# Editing an antibody Fv against a bacterial toxin

The target was a bacterial toxin, or possibly one domain of it: MDYYKWNKEKNERLKTERGISFEQLTMHVERGDLLDIVTHSNQSKYPNQQVLVVEINNYVYLVPFIENENGKFLKTIIPSRKATRNYLGGKNGKNDTR

The starting Fv, numbered sequentially along each chain, was: VH: QVQLQESGAEVMKPGASVKISCKATGYTSRPLELEWMKQRPGGGLEYIGEIFIRSGQAYYNEKFKGKATFTADTSSNTAYMQLSSLTSEDSAVYYCARRRKGKEYWGQGTTLTVSS VL: DIELTQSPATLSVTPGDSVSLSCRASQSIDTFLHWYQQKSHEPPRLLIKYASDRLSGIPSRFSGSGSGTDFTLSINSVETEDFGMYFCGQRINNTLTFGGGTKLEIK

Computed backbone of the complex, before any changes:
């Protein structure tokens, strides 16, 4: 998609090392698996970055990005156990934990 | 079984404000995002924006900045849209919608009539 | 940013006719184009997702095709229940954008 951009070498490394790609992630965003968009936790180092919170196969990934008028530049894809429990864990025995 | 229930029809005077609600029920997990659309009679659908209920973060189509304000109540899984400084151009049906895992759910629509 | 242009604005047909509705995107959206039907006083109903994937319960007379910028919804042998509005929609960057719609009406 022309609206999302990323470093091609980084994407190949993500595929090789984690079995995940920016293409797969953006497909999940499009189908409604974007759970939140938040400000980057380290604002002193990354003052203009936001983070996509995306579910893929019952697990949550954090995707730092920079946005301009032409779209979003995606930095990386970070698996997060903490975000998985925070966003997919249910109070009444919801099925988000394995 | 998944449902989005919007508040009832509203008749308002120019210059007033109105708050429309969208309550999500029947989910196996809490809904985390709701979208809002406007449809005037005979017109196409316009995207107003979205709110992430959990964080309270809202994103607006530039055309609706200053017109629409989103809020949310996470305890009741309810999103709200306030429309301010109403004019006849605001007379429309307003929908909330939710997309999750490739499935799509729409509220029944809230008809707003702004008349003198 | 991404505009969807639908044509024609209106199709006047007799039940039994076959029709095609066009949607053009201002830039490539691959196959991420969705088709909706809207009858009077109802919310839109998703018919086809990802250009060609018909949802469960949608009659087989509805089909979609295309990729990139040019997309088509086809209805073979229109039935009286098919009259209403048809919209194409896309969801790049989690933002839903619609075309202007095509009204399918009885001749």
């Amino acid at each position: 998609m022309d609206y999302y951009k990323w470093n091609k070498e980084k994407n190949e490394r993500l595929k090789t090392e984690r079995g995940i790609s920016f293409e797969q992630l953006t497909m999940h965003v499009e189908r409604g698996d974007l759970l939140d968009i938040v400000t980057h936790s380290n604002q002193s180092k990354y003052p203009n970055q936001q983070v996509l919170v995306v579910e893929i196969n019952n697990y949550v990934y954090l995707v730092p990005f920079i946005e301009n008028e032409n779209g979003k530049f995606l930095k990386t894809i970070i698996p997060s156990r903490k975000a998985t429990r925070n966003y997919l864990g249910g109070k009444n025995g919801k099925n988000d934990t394995r | 079984q998944v449902q989005l229930q919007e508040s009832g029809a509203e008749v308002m005077k120019p210059g007033a404000s109105v708050k429309i609600s969208c309550k999500a029920t029947g989910y196996t997990s809490r809904p985390l995002e709701l979208e809002w659309m406007k449809q005037r009679p005979g017109g196409g659908l316009e995207y107003i924006g979205e709110i992430f209920i959990r964080s309270g973060q809202a994103y607006y189509n530039e055309k609706f900045k200053g017109k629409a304000t989103f809020t949310a109540d996470t305890s009741s899984n309810t999103a709200y849209m306030q429309l301010s400084s109403l004019t006849s151009e605001d007379s429309a049906v307003y929908y909330c919608a939710r997309r999750r895992k490739g499935k799509e759910y729409w509220g029944q629509g809230t008809t707003l009539t702004v008349s003198s | 940013d991404i505009e969807l242009t639908q044509s024609p604005a209106t199709l006047s047909v007799t039940p039994g006719d076959s029709v095609s509705l066009s949607c053009r995107a201002s830039q490539s959206i691959d196959t991420f184009l969705h088709w909706y039907q809207q009858k009077s006083h109802e919310p839109p109903r998703l018919l086809i997702k990802y250009a060609s994937d018909r949802l469960s319960g949608i009659p087989s007379r509805f089909s979609g095709s295309g990729s990139g910028t040019d997309f088509t919804l086809s209805i073979n042998s229109v039935e009286t229940e098919d009259f209403g509005m048809y919209f194409c929609g896309q969801r790049i960057n989690n933002t839903l954008t619609f075309g202007g719609g095509t009204k399918l009406e009885i001749k």

All structures and binding effects described here were predicted computationally, and none was measured.

## 1. VH T28N + VH K101Q

VH T28 grazed target K94. VH K101 formed a salt bridge with target E55, while its backbone hydrogen-bonded to target R31 and D33. Following these edits, the Fv was predicted to bind about as strongly as before, so the starting design remained the template, the best design so far.

VH Q101 lost the salt bridge but kept both backbone bonds, and VH N28 made no lasting contact. The charge at VH 101 appeared dispensable.

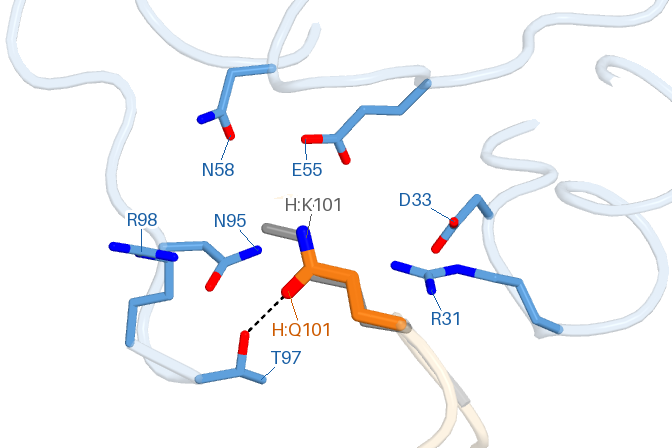
VH K101Q, with the old side chain in gray, the new one in orange and target residues, including R31, D33 and E55, in blue. Dashes in these pictures mark polar contacts in a single prediction; the text counts only contacts that most of the models share.

## 2. VL F32W

VL F32, in CDR-L1, rested against target M1 and E30. With tryptophan there, the modelled Fv ended up binding about as well as the template, which was kept.

The larger ring lay against target T26, M27 and E30, and VH R30 gained a salt bridge with target E55. The site seemed to have room for extra bulk without rewarding it.

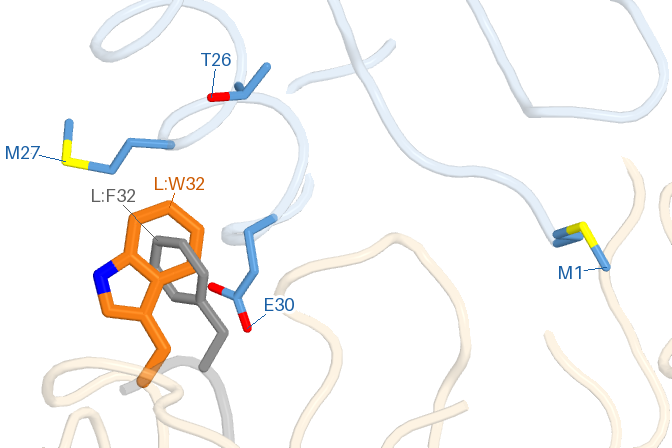
VL F32W beside target M1, T26, M27 and E30.

## 3. VH K101Q + VL R91Y

The edit at VH K101, the partner of target E55, returned alongside one at VL R91, which leaned on target E30. According to the model, the pair greatly decreased binding.

VL Y91 only brushed target E30. VH Q101 hydrogen-bonded to target E55 but this time lost its backbone bonds to target R31 and D33. Since VH K101Q was tolerated in variant 1, suspicion fell on the tyrosine, whose rigid ring may have unsettled CDR-H3.

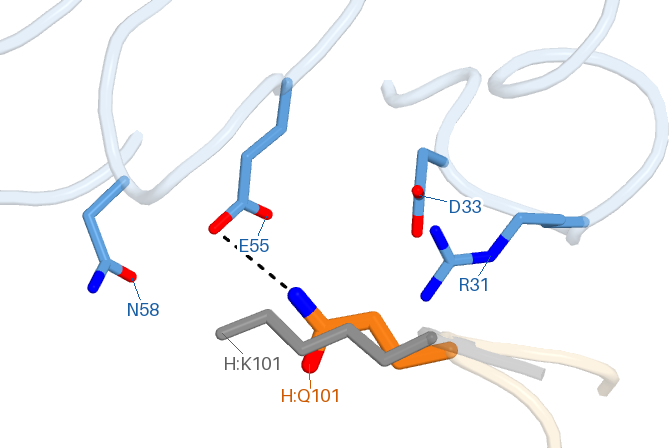
VH K101Q with target R31, D33, E55 and N58.

## 4. VL I92Y + VL N94S

In CDR-L3, VL I92 contacted target M1, and VL N94 skimmed target Y4, V29 and L34. Following these edits, the Fv was predicted to bind more strongly, and it became the template.

Neither new residue held a steady contact. However, VL N93 gained a hydrogen bond to the backbone of target Y4, and VH S55 gained one to that of target I37. The benefit was probably indirect, through a better seating of the loops.

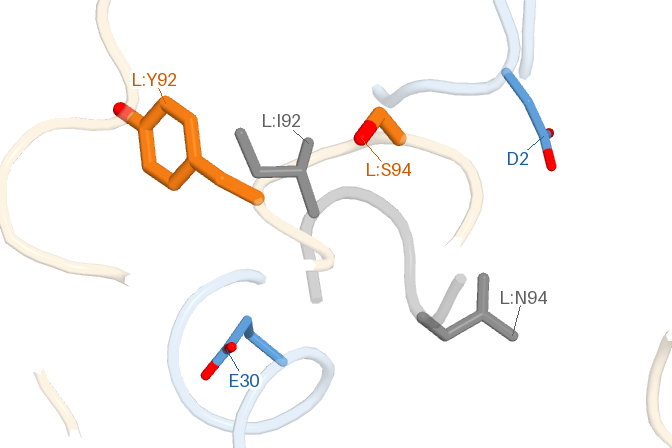
VL I92Y + VL N94S near target D2 and E30, with the old binder overlaid on the new pose.

## 5. VL Y50N + VL S94T

VL Y50 lay against target E30 and hydrogen-bonded to it, whereas VL S94 had no regular partner. This variant ended up binding worse in the prediction and was dropped.

VL N50 lost touch with the target, VL T94 grazed target Y3, and VH L32 came away from target L35. A new hydrogen bond joined VH K101 to target N58. Asparagine may have been too short to fill the tyrosine's space, though neither edit was tested alone.

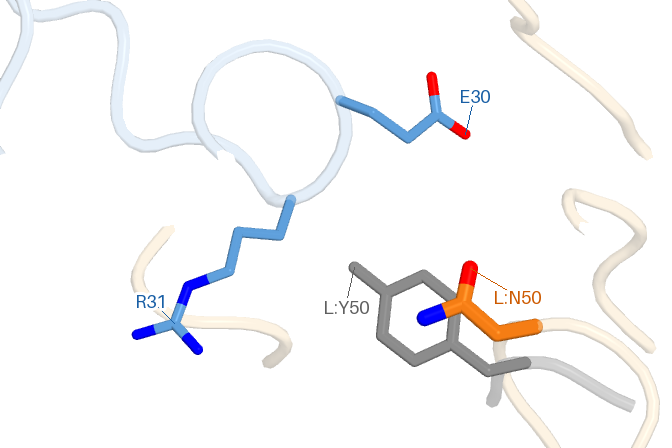
VL Y50N beside target E30 and R31.

## 6. VH P31G

VH P31, in CDR-H1, had no stable contact with the target. According to the model, glycine here increased binding, and the edit joined the template.

VH G31 only brushed target L35 and Y87, but its neighbor VH L32 traded packing against target L35 for a backbone-to-backbone hydrogen bond with it. Replacing rigid proline with flexible glycine probably let the loop pair with that target strand.

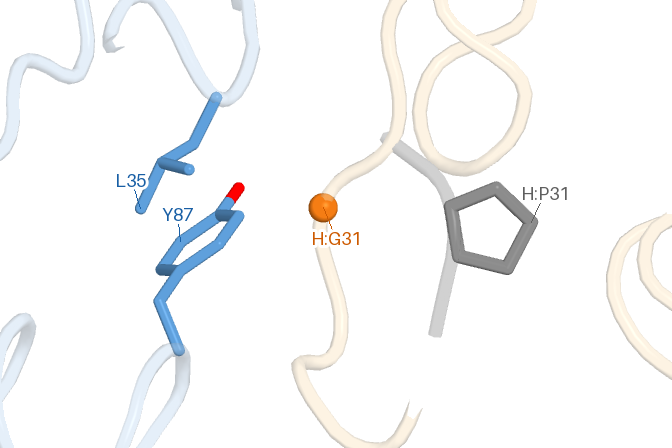
VH P31G near target L35 and Y87, with the old binder overlaid on the new pose.

## 7. VH R54F + VL R91N

VH R54 hydrogen-bonded to the backbone of target N86 and rested on target Y87, while VL R91 lay against target E30. Following these edits, predicted binding was far weaker, and the template stood.

VH F54 still met target Y87, but its ring could not donate the hydrogen bond. VL N91 lost target E30, as did VL H34. Either edit could have been responsible, although variant 3 also pointed to VL R91.

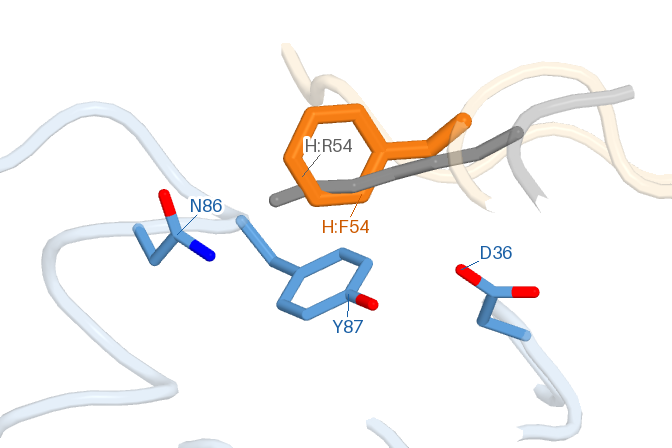
VH R54F with target D36, N86 and Y87.

## 8. VH R30Y + VH G31Y

VH R30 packed against target Y87 and shared a backbone hydrogen bond with it. VH G31 lightly touched target L35 and Y87. With two tyrosines, the modelled Fv ended up binding worse and was set aside.

VH Y31 engaged target N86 and Y87, but VH Y30 found no partner, and the backbone bond between VH L32 and target L35 disappeared. The bulky rings may have undone the loop shape that glycine allowed.

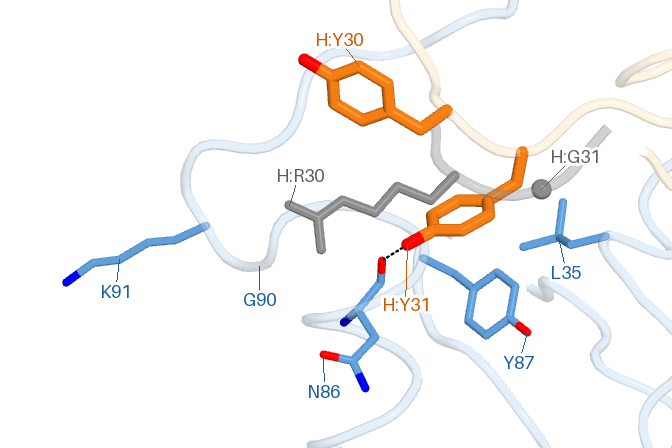
VH R30Y + VH G31Y near target L35, N86 and Y87.

## 9. VH F52L + VL N93S

VH F52 spanned target L34, L35, D36 and I37. VL N93 touched target D2 and Y3 and hydrogen-bonded to the backbone of target Y3 and Y4. According to the model, these edits sharply decreased binding, and neither was kept.

VH L52 reached only target I37, and VL S93 held nothing steadily. The pose shifted, and hydrogen bonds to the backbone of target L35, I37 and N86 broke. Shrinking both side chains probably loosened two separate footholds.

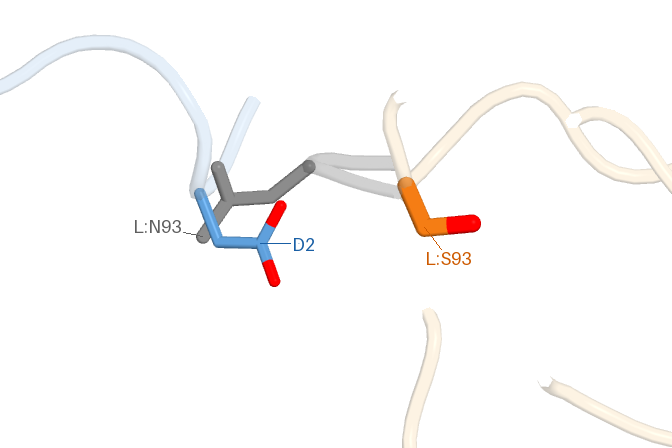
VL N93S near target D2, with the old binder overlaid on the new pose.

## 10. VH F52V + VH G102A

VH F52 covered target L34 through I37, and VH G102 shared a backbone hydrogen bond with target R31. Following these edits, the Fv was expected to bind much more weakly, so the template stayed.

VH A102 kept its bond, but VH V52 touched only target D36. New salt bridges, from VH R54 to target D36 and VL R91 to target E30, apparently could not compensate. Losing the broad aromatic face was the likelier cause, consistent with variant 9.

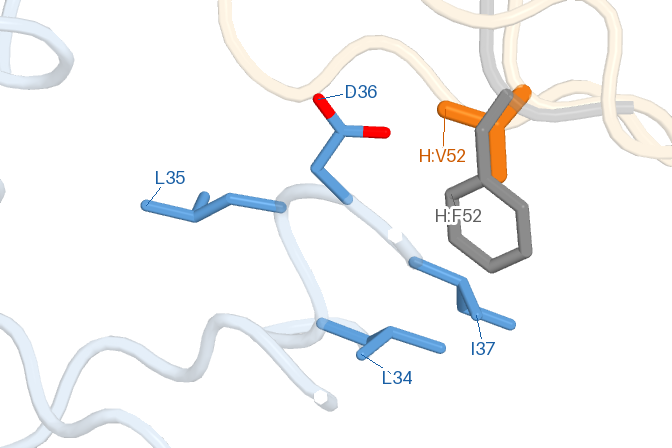
VH F52V against target L34, L35, D36 and I37.

## 11. VH R100M + VL Y50F

VH R100 formed salt bridges with target D33, E55 and D96, and VL Y50 hydrogen-bonded to target E30. This pair ended up binding far worse in the prediction and was discarded.

VH M100 merely skimmed target R31 and G32, while VL F50 packed against target E30 and R31 without a hydrogen bond. Bonds to the backbone of target Y3, Y4 and L35 also vanished. Removing a positive charge from an acidic cluster plausibly did much of the damage.

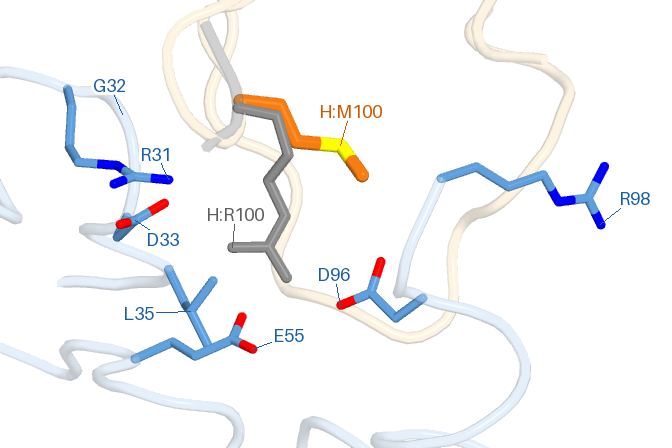
VH R100M among target residues including D33, E55 and D96.

## 12. VH R54I + VH G102L

VH R54 engaged target N86 and Y87, and VH G102 bonded to the backbone of target R31. According to the model, the edits decreased binding, leaving the template unchanged.

VH L102 kept its bond and added packing against target R31. VH I54 only grazed target D36 and Y87, suggesting that the cost lay in losing arginine's reach and polar tip.

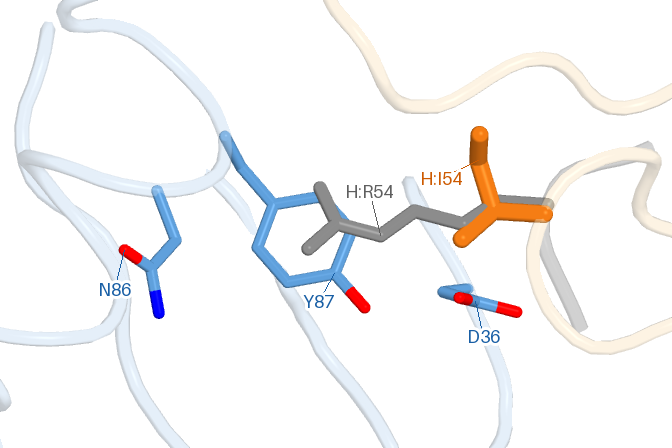
VH R54I with target D36, N86 and Y87.

## 13. VH Y59E + VL F32L

VH Y59 rested on target I37, and VL F32 on target M27 and E30. Following these edits, computed binding was about as strong as before, and they were not adopted.

VH E59 formed a salt bridge with target K72 but sat near the negatively charged target E67, so attraction and repulsion may have cancelled. VL L32 packed against target M1 and M27. VL N93 lost its hydrogen bonds to target Y3 and Y4 at no evident net cost.

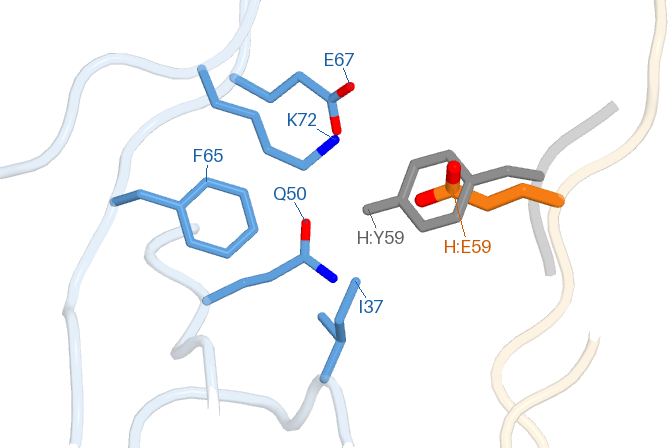
VH Y59E near target I37, E67 and K72.

## 14. VH E33K + VL F32Y

VH E33 lightly touched target L34, while VL F32 lay against target M27 and E30. With these edits, the modelled Fv ended up binding better and became the template.

Both new residues kept the old contacts. Elsewhere, VH R99 gained a salt bridge with target E30 and packing against target E30 and R31, while losing a bond to the backbone of target V29. Lysine may have suited this acidic surface better than glutamate, but the contacts did not reveal which edit helped.

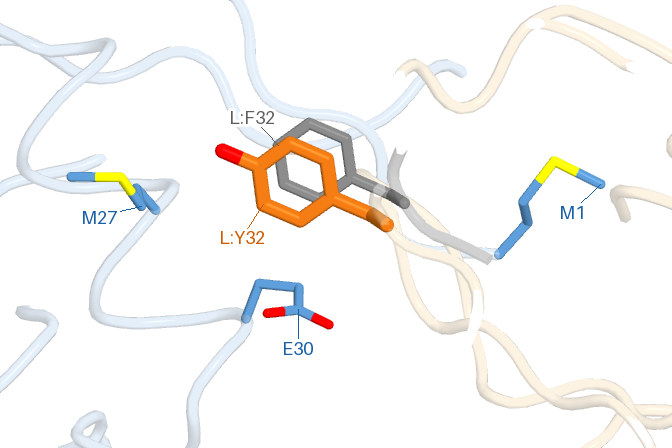
VL F32Y beside target M1, M27 and E30.

## 15. VH K33Q + VH Q57K

VH K33 brushed target L34, and VH Q57 brushed target I37 and Q50. According to the model, the edits left binding essentially unaffected, so the template was retained.

VH Q33 kept the same light touch, hinting that a positive charge there was optional. VH K57 packed against target I37 and hydrogen-bonded to target Q50, and VH Y59 engaged target E67. These additions may have been offset by VH R99 losing its packing against target E30.

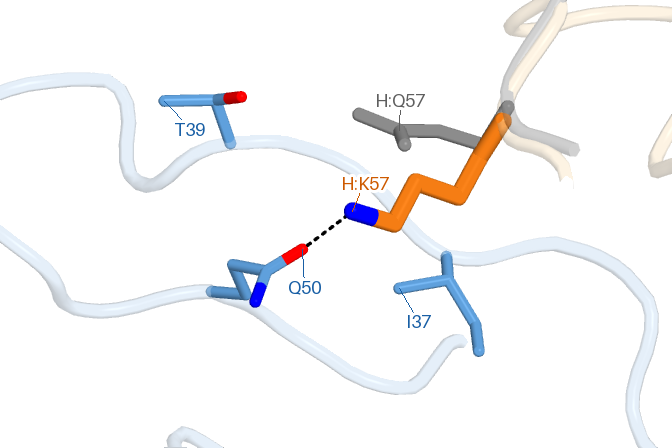
VH Q57K with target I37, T39 and Q50.

## 16. VH R30T + VH R100I

VH R30 bonded to the backbone of target R85 and Y87 and packed against the latter. VH R100 formed salt bridges with target D33 and E55. Following these edits, the Fv was predicted to bind far more weakly and was dropped.

VH T30 kept the backbone bond with target Y87 and added a bond to target N86. VH I100 only skimmed target R31, G32 and D33. As in variant 11, placing a hydrophobic side chain at the acidic patch was the likely problem.

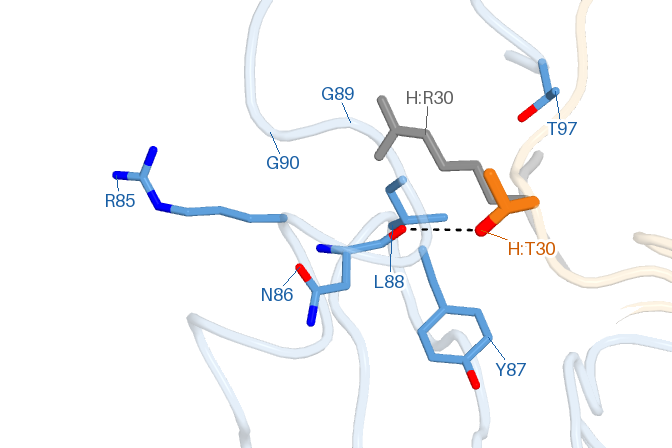
VH R30T near target R85, N86 and Y87.

## 17. VH S55T + VH G102S

VH S55 hydrogen-bonded to target D36 and the backbone of target I37, and VH G102 to the backbone of target R31. This variant ended up binding about as well in the model and did not replace the template.

All those bonds survived, probably because threonine retained a hydroxyl and VH 102 bonded through its backbone. VH R54 switched from target N86 to bonds with target D36 and Y87, and VH R30 lost its backbone bond with target Y87.

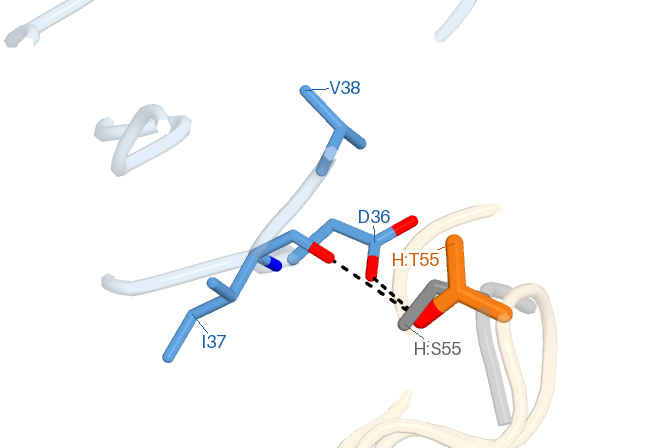
VH S55T beside target D36, I37 and V38.

## 18. VH S29D + VL Y50R

VH S29 grazed target L35, Y87 and L88, while VL Y50 packed against and hydrogen-bonded to target E30. According to the model, the pair left binding about the same, and the template stayed.

VH D29 sat near the like charge of target E55, and VL R50 made no lasting contact. New hydrogen bonds from VL N93 to target D2 and Y3 may have compensated. The tyrosine at VL 50 thus seemed replaceable in some settings.

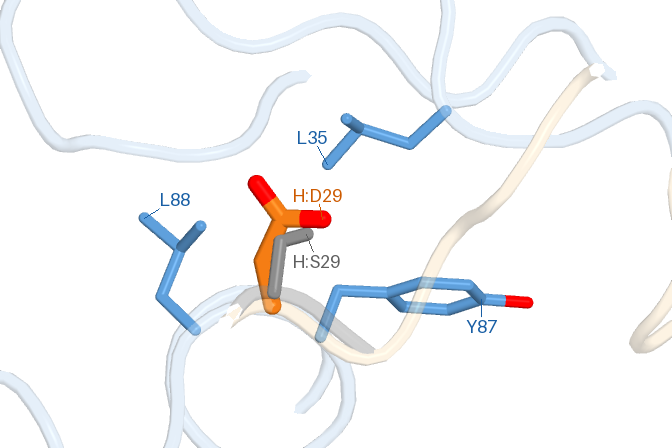
VH S29D near target L35, Y87 and L88.

## The final design

Variant 14 was the best overall and was predicted to bind far better than the start. It carried VH P31G + VH E33K + VL F32Y + VL I92Y + VL N94S.

Its sequence was: VH: QVQLQESGAEVMKPGASVKISCKATGYTSRGLKLEWMKQRPGGGLEYIGEIFIRSGQAYYNEKFKGKATFTADTSSNTAYMQLSSLTSEDSAVYYCARRRKGKEYWGQGTTLTVSS VL: DIELTQSPATLSVTPGDSVSLSCRASQSIDTYLHWYQQKSHEPPRLLIKYASDRLSGIPSRFSGSGSGTDFTLSINSVETEDFGMYFCGQRYNSTLTFGGGTKLEIK

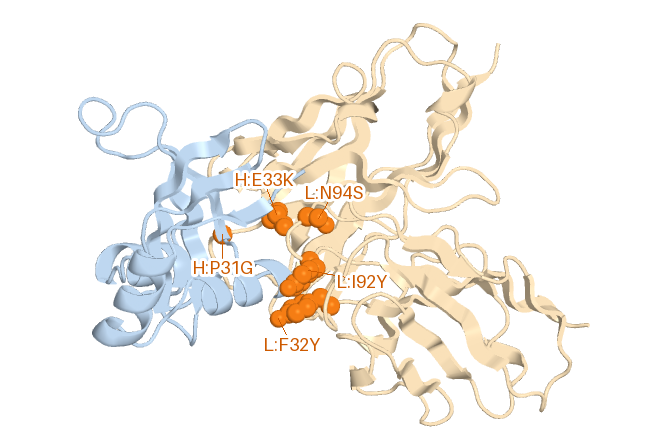
The final complex, with the target in pale blue, the binder in pale orange and side chains that differ from the start as orange spheres.

## What this target wants

Because most edits came in pairs, preferences at single positions were largely inferred. The predictions favored a broad aromatic ring at VH 52 across target L34 to I37, arginine at VH 100 facing target D33 and E55, and arginine at VL 91 against target E30. Every variant that replaced one of these had far weaker predicted binding.

Around that core, the predictions favored a long hydrogen-bond donor at VH 54 near target N86 and Y87, and glycine at VH 31, which apparently let VH L32 pair with target L35. Serine or threonine at VH 55 suited target D36. VH R99 and VL H34 also held target E30, while VH 101 and 102 bonded to target R31 through their backbones. VL 32, VH 57 and VH 59 tolerated different side chains.

The changes to avoid, according to the model, were smaller aliphatic residues at VH 52, hydrophobic replacements at VH 54 or VH 100, loss of the arginine at VL 91, and paired bulky rings at VH 30 and 31. The predicted gains came from edits beside the main contacts, which seemed to help other residues settle against the target.